Mutating an antibody Fv against a DUF2653 family protein

The target, a DUF2653 family protein: MSLTVLSMDEIINAICLHMAERKGVQATDVQVELSWEEDTGYTAEVWTQGRSQYIVESNIIEAILRYLHTEYNIRAYREDVRLELDEEITAVVHG

The starting Fv, with heavy and light chains each numbered sequentially: VH: QITLKESGPTLVKPTQTLTLTCTFSGFGSLLKHLEISWIRQPPGKALEWLALIRYDDEKYNNPSLKSRLTVTKDTSKNQVVLTMTNMDPVDTATYYCARLNVDFDKYYWGQGTLVTVSS VL: DIQMTQSPSSLSTSVGDRVTITCRASQGIYYDLAWYQQKPGKAPKLLIYEANRLASGVASRFSGSGSGTDFTFTISSLQPEDVATYFCQQDYSDEYTFGQGTKLEIK

In silico complex, binder last:
Amino acid sequence: MSLTVLSMDEIINAICLHMAERKGVQATDVQVELSWEEDTGYTAEVWTQGRSQYIVESNIIEAILRYLHTEYNIRAYREDVRLELDEEITAVVHG
Amino acid sequence: QITLKESGPTLVKPTQTLTLTCTFSGFGSLLKHLEISWIRQPPGKALEWLALIRYDDEKYNNPSLKSRLTVTKDTSKNQVVLTMTNMDPVDTATYYCARLNVDFDKYYWGQGTLVTVSS
Amino acid sequence: DIQMTQSPSSLSTSVGDRVTITCRASQGIYYDLAWYQQKPGKAPKLLIYEANRLASGVASRFSGSGSGTDFTFTISSLQPEDVATYFCQQDYSDEYTFGQGTKLEIK
């Protein structure tokens, strides 16, 4: 029934918050670049502490689920979230 | 599919230099994210990380061995090469090349090659 | 460098038992820890990364927990094919280090 769409900026913020917690840094110190490629699918490059790493769609969705819960009090499951690519990468959340 | 395979001598005399080659394949678009480590394991003992090299030639060596280790690559030949000088019988181990970085959920180990150092 | 200390060095238990192995880092490494399984004559196989994430294709009976300096690897119900040596590894720094290993046997 309900449909929530997260913009690319909101997905990036979700990843920043998630990675900041795991790396022990401030979210404002995390840089994220979302991308899609045929071989790798949806990925994010995450820069922390002068080092980058790449996370895959399952990690991005995990960050989105946590973000929805903590910031919007929305309880969603992995099967409820789908990444899409139009002009930019967005997340569609079915409620 | 990414694959890694070690090749080189299986027997080396003390004081000689060991040269091992890791031949890699299957990176496709991930080649720009190449990261290859060398790891050794003496029989019955723990794994010891030796060195790594990345696509842009960024390199790190185990500090306890850094004067003995050189790592290089030639991506046109799909090869990473480890050179370790002044071999000693204590350096007898199985040597692996591996991608230890979990980026993209892609990690791989070679099968390993046993190098024995004896006279 | 960052030293990784595993406990116990060996363990013998029965099929179906819960197995727990610990790993301690000499400094905080947040969640940057992996667990490997190695069978004789084979290269190590990644089971757990980032402390508690199950690697692709790995059975759900394997799990990891902890952060900072103290980490735990668990097999919820030991199976015969789980006989192996288990290693932790930190990837917090670009100078990777491994624990000394825990040999797991079935009695």

All structures and outcomes here are computed predictions, and none has been tested in the laboratory.

1. What does heavy H33N + F104P do to the starting Fv, our initial working design? Result: a large predicted loss, and the mutant is set aside. In the starting Fv, heavy H33 in CDR-H1 rests against target Y54. Heavy F104 in CDR-H3 lies against target T40, T43 and Y54, and its backbone hydrogen-bonds to that of Y54. The mutant cannot be placed reliably on the target, so its contacts are unknown. Proline lacks both an aromatic ring and a backbone NH, which may matter, but either mutation could be responsible.

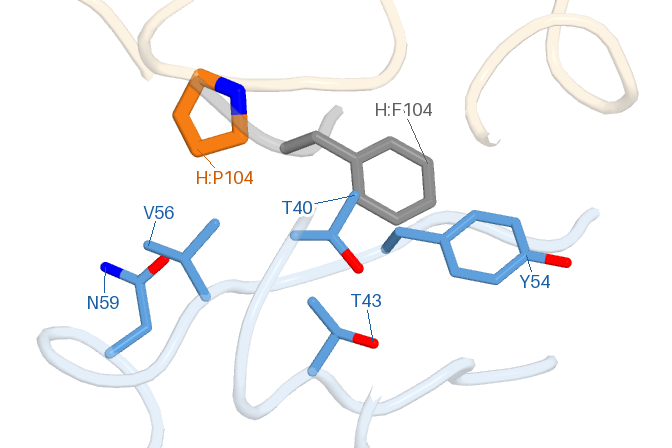
Heavy F104P, overlaid on the earlier pose near target T40, T43 and Y54, with the old side chain in gray, the new one in orange and target residues in blue. Here and below, any dashes link polar atoms that lie close in one sampled model; the text goes by what most predictions agree on, which may be fewer bonds.

2. How does heavy D103Y + light Y92D fare? Result: it scores below the working design and is dropped. Heavy Y103 still touches target Q53 and Y54 but lacks the aspartate's hydrogen bond to the Y54 backbone, and neighboring heavy F104 loses its backbone bond too. Light 92 keeps its backbone bond to target R51. New contacts elsewhere, including a salt bridge from light D91 to R51, apparently cannot offset the loosened CDR-H3, though the two mutations are not separated.

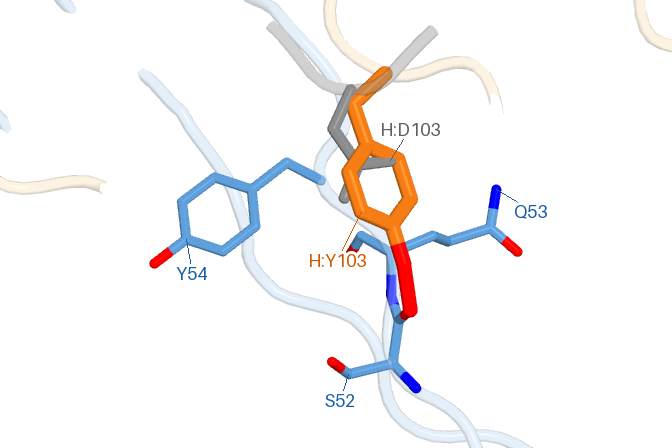
Heavy D103Y beside target S52, Q53 and Y54.

3. What happens when heavy S29R puts a long, positive side chain in CDR-H1? Result: predicted binding is improved, and this becomes the working design. The serine hydrogen-bonds to target D39, whereas the arginine forms a salt bridge with target E37. Heavy L30 shifts from target T40 to Y54, heavy H33 gains a hydrogen bond to target E45, and light Y92 loses its bond to target R51. A positive charge seems to suit this acidic stretch.

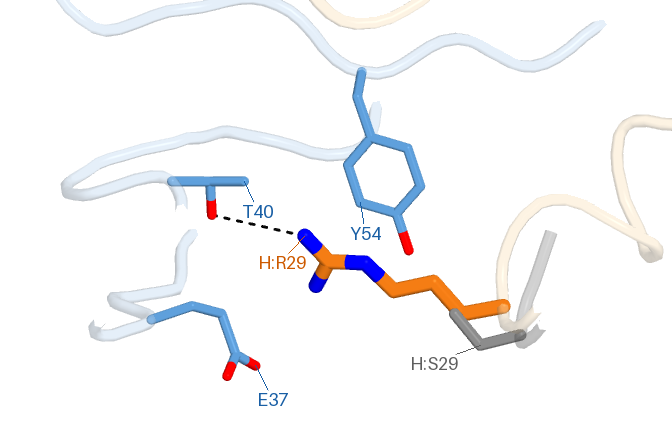
Heavy S29R near target E37, T40 and Y54, with the earlier binder overlaid on the new pose.

4. What comes of exchanging one ring for another in heavy F104H? Result: the mutant is predicted to bind far worse, so phenylalanine stays. Histidine hydrogen-bonds to the target Y54 backbone and touches Y54, I55 and V56, but gives up target T40 and T43. The smaller, more polar ring probably covers this surface less well.

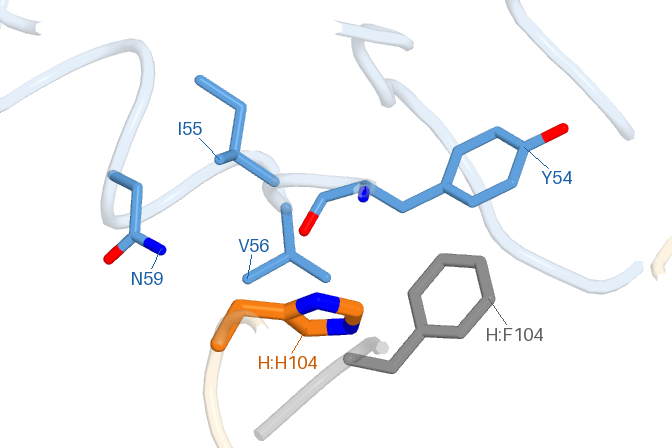
Heavy F104H near target Y54, I55 and V56, with the earlier binder overlaid on the new pose.

5. And heavy L30F + V102P? Result: a predicted gain, and both mutations join the working design. Heavy L30 touches only target Y54, while F30 spans T40 and Y54. Heavy 102 only grazes the target as either valine or proline, and heavy R29 moves its salt bridge from target E37 to D39. The ring may fill the surface better and the proline may stiffen CDR-H3, but neither can be credited alone.

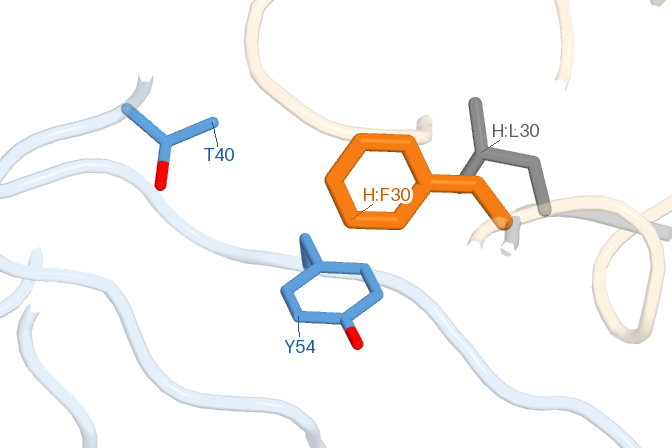
Heavy L30F with target T40 and Y54.

6. What follows from enlarging a CDR-H3 residue with heavy N101Y? Result: the mutant scores above the working design and replaces it. The asparagine hardly reaches target R51. Tyrosine lies against that arginine and hydrogen-bonds both to it and to the backbone of target S52. Its reach, flat ring and hydroxyl plausibly turn a nearly idle position into a useful one.

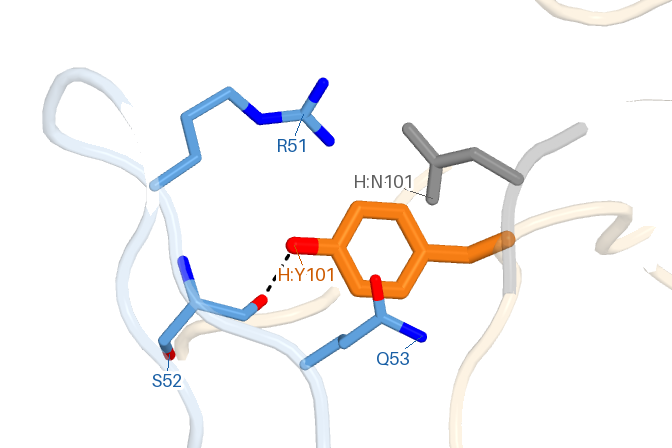
Heavy N101Y beside target R51, S52 and Q53.

7. Suppose one chain loses an arginine and the other gains one, as in heavy R29H + light Y31R? Result: predicted binding is greatly reduced, and neither is kept. Heavy 29 loses its salt bridge to target D39 and merely brushes E37. In CDR-L1, light Y31 rests on target R22, while the arginine pairs with target E21 but brings positive charge close to R22. The lost bridge and the repulsion could both contribute.

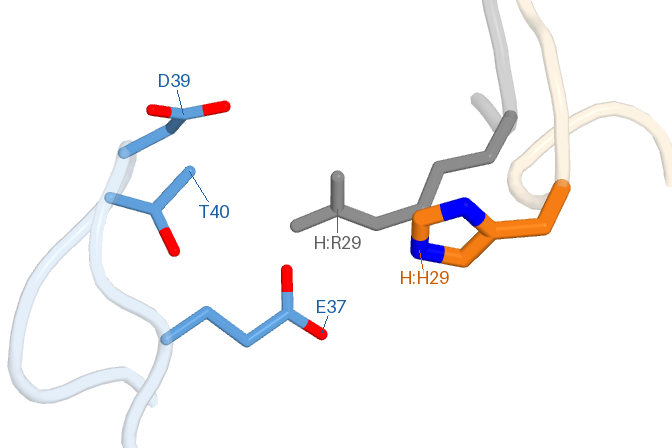
Heavy R29H near target E37, D39 and T40.

8. How does light R53Y in CDR-L2 compare? Result: predicted binding is essentially unchanged, and the working design keeps arginine. Both side chains hydrogen-bond to target H18 and lie against target R22 and N59. Tyrosine trades the salt bridge with target E62 for simple contact, but also removes a positive charge near R22. These effects may cancel.

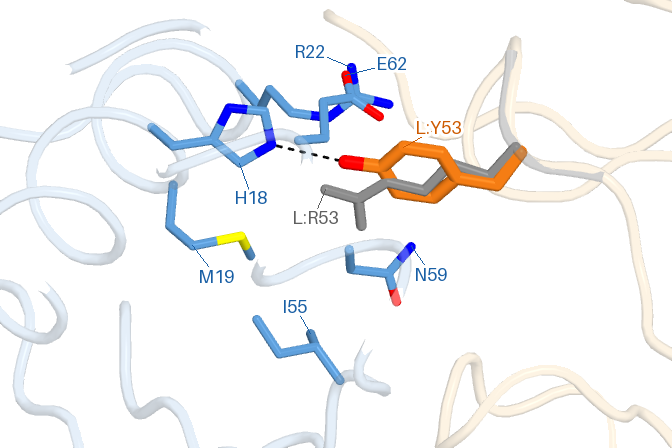
Light R53Y among target H18, R22, N59 and E62.

9. Does the kind of positive group matter in heavy K32R? Result: the mutant scores about level with the working design, and lysine stays. Either residue forms a salt bridge with target E45, suggesting that the shape carrying the charge matters little here.

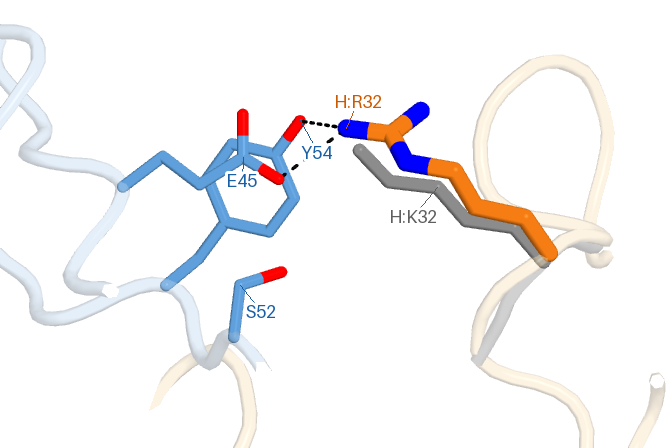
Heavy K32R with target E45, S52 and Y54.

10. What about a branched aliphatic side chain, with heavy F104V? Result: it is predicted to impair binding severely and is discarded. Valine touches only target V56, losing T40, T43 and Y54 along with the backbone hydrogen bond. Heavy D105 also lets go of V56, and light Y49 and R53 lose target N59. Hydrophobicity alone seems insufficient, and the full phenyl ring may help seat the surrounding residues.

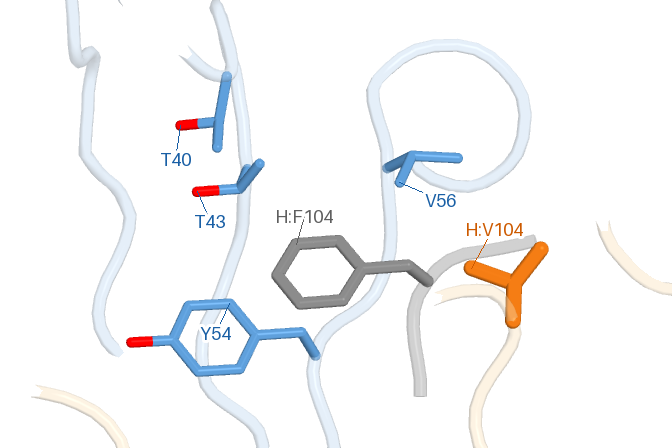
Heavy F104V with target T40, T43, Y54 and V56.

11. What does the framework mutation light Y49M do? Result: no clear predicted gain or loss, so tyrosine remains. Its hydrogen bond to target N59 disappears, and methionine makes no lasting contact. Light R53 loses both its bond to target H18 and its close charge approach to R22, while light Y96 gains a hydrogen bond to target R51. The N59 bond appears either dispensable or compensated.

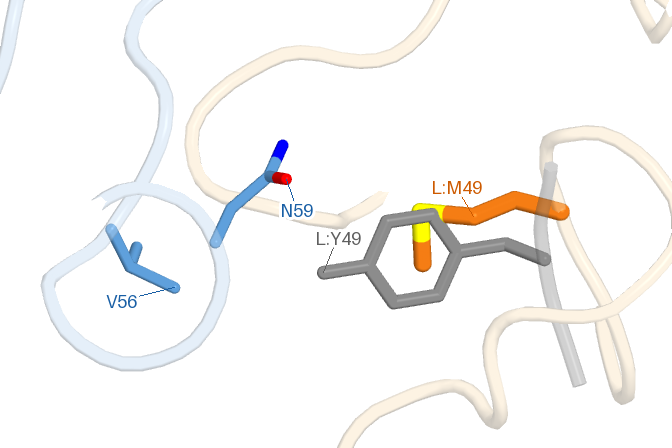
Light Y49M near target V56 and N59.

12. Where does heavy H33S + light R53Y land? Result: below the working design in predicted binding, and it is not adopted. Heavy H33 hydrogen-bonds to the side chain and backbone of target S52, whereas serine touches S52 and Y54 without those bonds. Light Y53 hydrogen-bonds to target H18 and E62. Since light R53Y alone makes little difference, the shortened heavy 33 is the likelier cause, although the mutations could interact.

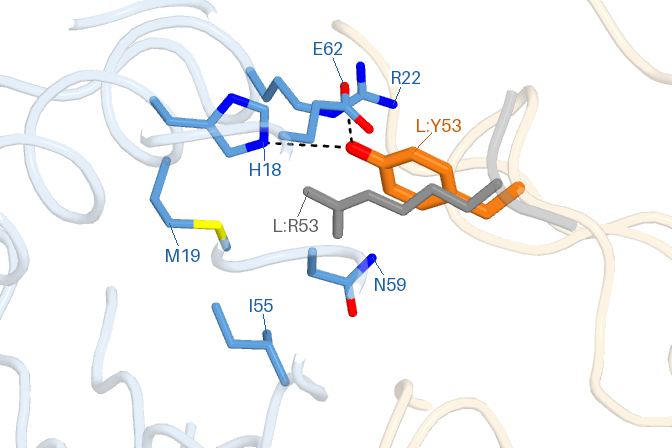
Light R53Y, as part of the double mutant, near target H18, R22, N59 and E62.

13. What should we expect of heavy E58K + F104P? Result: a large predicted loss, leaving the working design in place. Heavy 58 in CDR-H2 has no stable target contact with either charge. Heavy P104 touches target Y54 and I55 but loses T40, T43, V56 and the backbone bond to Y54, and the bridge from heavy R29 to target D39 also goes. The single mutants at heavy 104 point toward the proline, though an indirect effect of heavy K58 remains possible.

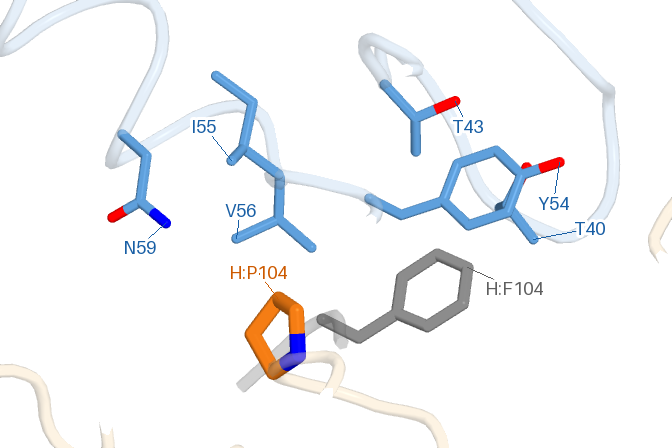
Heavy F104P among target T40, T43, Y54, I55 and V56.

14. What is the effect of adding a charge to CDR-L2 with light N52K? Result: predicted binding is reduced, and asparagine is retained. Its hydrogen bond to target R22 gives way to a positive charge beside that arginine. Light E50 gains a salt bridge to R22, but this apparently does not repay the lost bond and the repulsion.

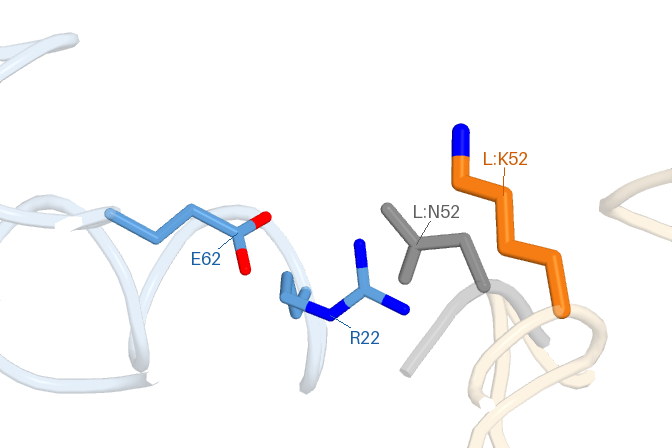
Light N52K beside target R22 and E62.

15. How does CDR-H3 respond to heavy Y101F + P102Y? Result: the mutant is predicted to bind worse and is left behind. Without the hydroxyl, heavy F101 touches target R51 and Q53 but no longer hydrogen-bonds to R51 or S52. Heavy Y102 leans on target Q53 but loses the backbone hydrogen bond that P102 makes to it in the working design. Packing seems a poor substitute for these bonds, though each mutation's share is unknown.

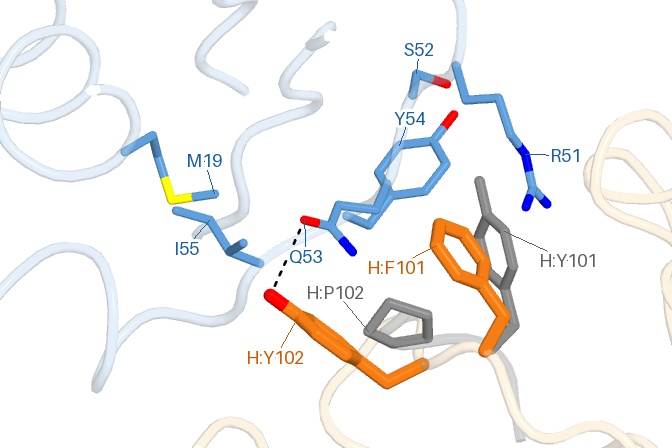
Heavy Y101F + P102Y near target R51, S52, Q53 and Y54.

16. What does heavy D103L + light Y31D bring? Result: it scores far below the working design and is not taken up. Heavy L103 still touches target Y54, but its side chain cannot hydrogen-bond to that backbone. Light D31 stays against target R22 and adds a salt bridge, which looks favorable. The lost heavy 103 bond is a plausible cause, as in mutant 2, but removing the light Y31 ring may also be costly, as it may be in mutant 7.

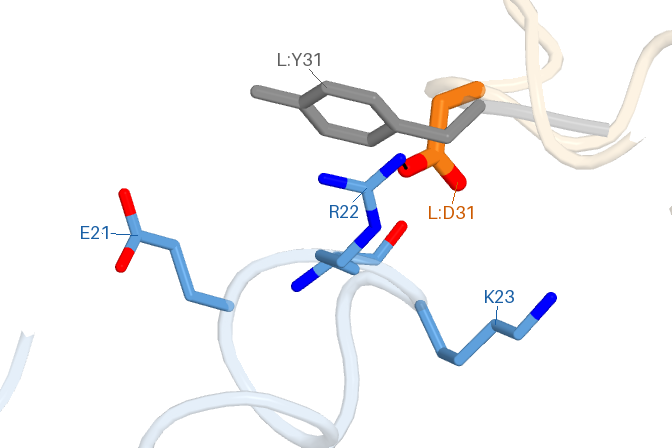
Light Y31D with target E21, R22 and K23.

The best design overall is mutant 6, which carries heavy S29R + L30F + N101Y + V102P and an unchanged light chain. It is predicted to bind far better than the starting Fv, and its interface is modelled with confidence.

Its sequence: VH: QITLKESGPTLVKPTQTLTLTCTFSGFGRFLKHLEISWIRQPPGKALEWLALIRYDDEKYNNPSLKSRLTVTKDTSKNQVVLTMTNMDPVDTATYYCARLYPDFDKYYWGQGTLVTVSS VL: DIQMTQSPSSLSTSVGDRVTITCRASQGIYYDLAWYQQKPGKAPKLLIYEANRLASGVASRFSGSGSGTDFTFTISSLQPEDVATYFCQQDYSDEYTFGQGTKLEIK

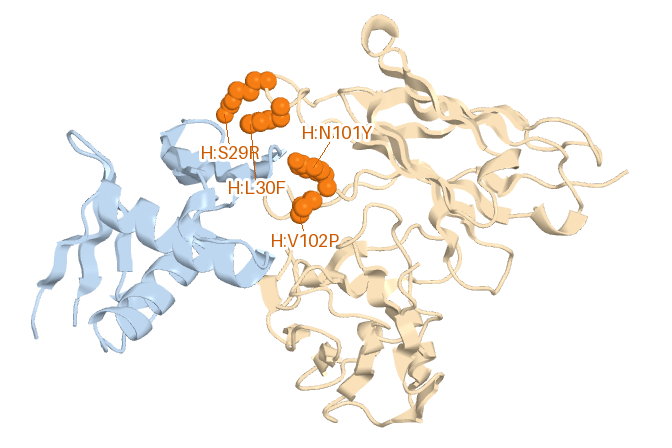
The whole final complex, with the target in pale blue, the binder in pale orange and the side chains that differ from the start as orange spheres.

What, then, does this target want from a binder? The predictions favor a CDR-H3 that follows the target strand from R51 to Y54. The clearest preference is phenylalanine at heavy 104, covering target T40, T43, Y54 and V56, since every mutant with histidine, valine or proline there shows a large predicted loss. Heavy 101 favors tyrosine, which offers both a ring and hydrogen bonds to target R51 and S52. Paired mutations suggest, less firmly, proline at heavy 102, aspartate at heavy 103, phenylalanine at heavy 30 and histidine at heavy 33.

Around that core, the predictions favor matching charges: arginine at heavy 29 facing target E37 and D39, and lysine or arginine at heavy 32 facing target E45. Near target R22, they favor keeping asparagine at light 52 and probably tyrosine at light 31, while light 49 tolerates methionine and light 53 tolerates tyrosine. They argue against adding positive charge beside target R22, shrinking heavy 104, or exchanging hydrogen bonds along the target strand for packing alone.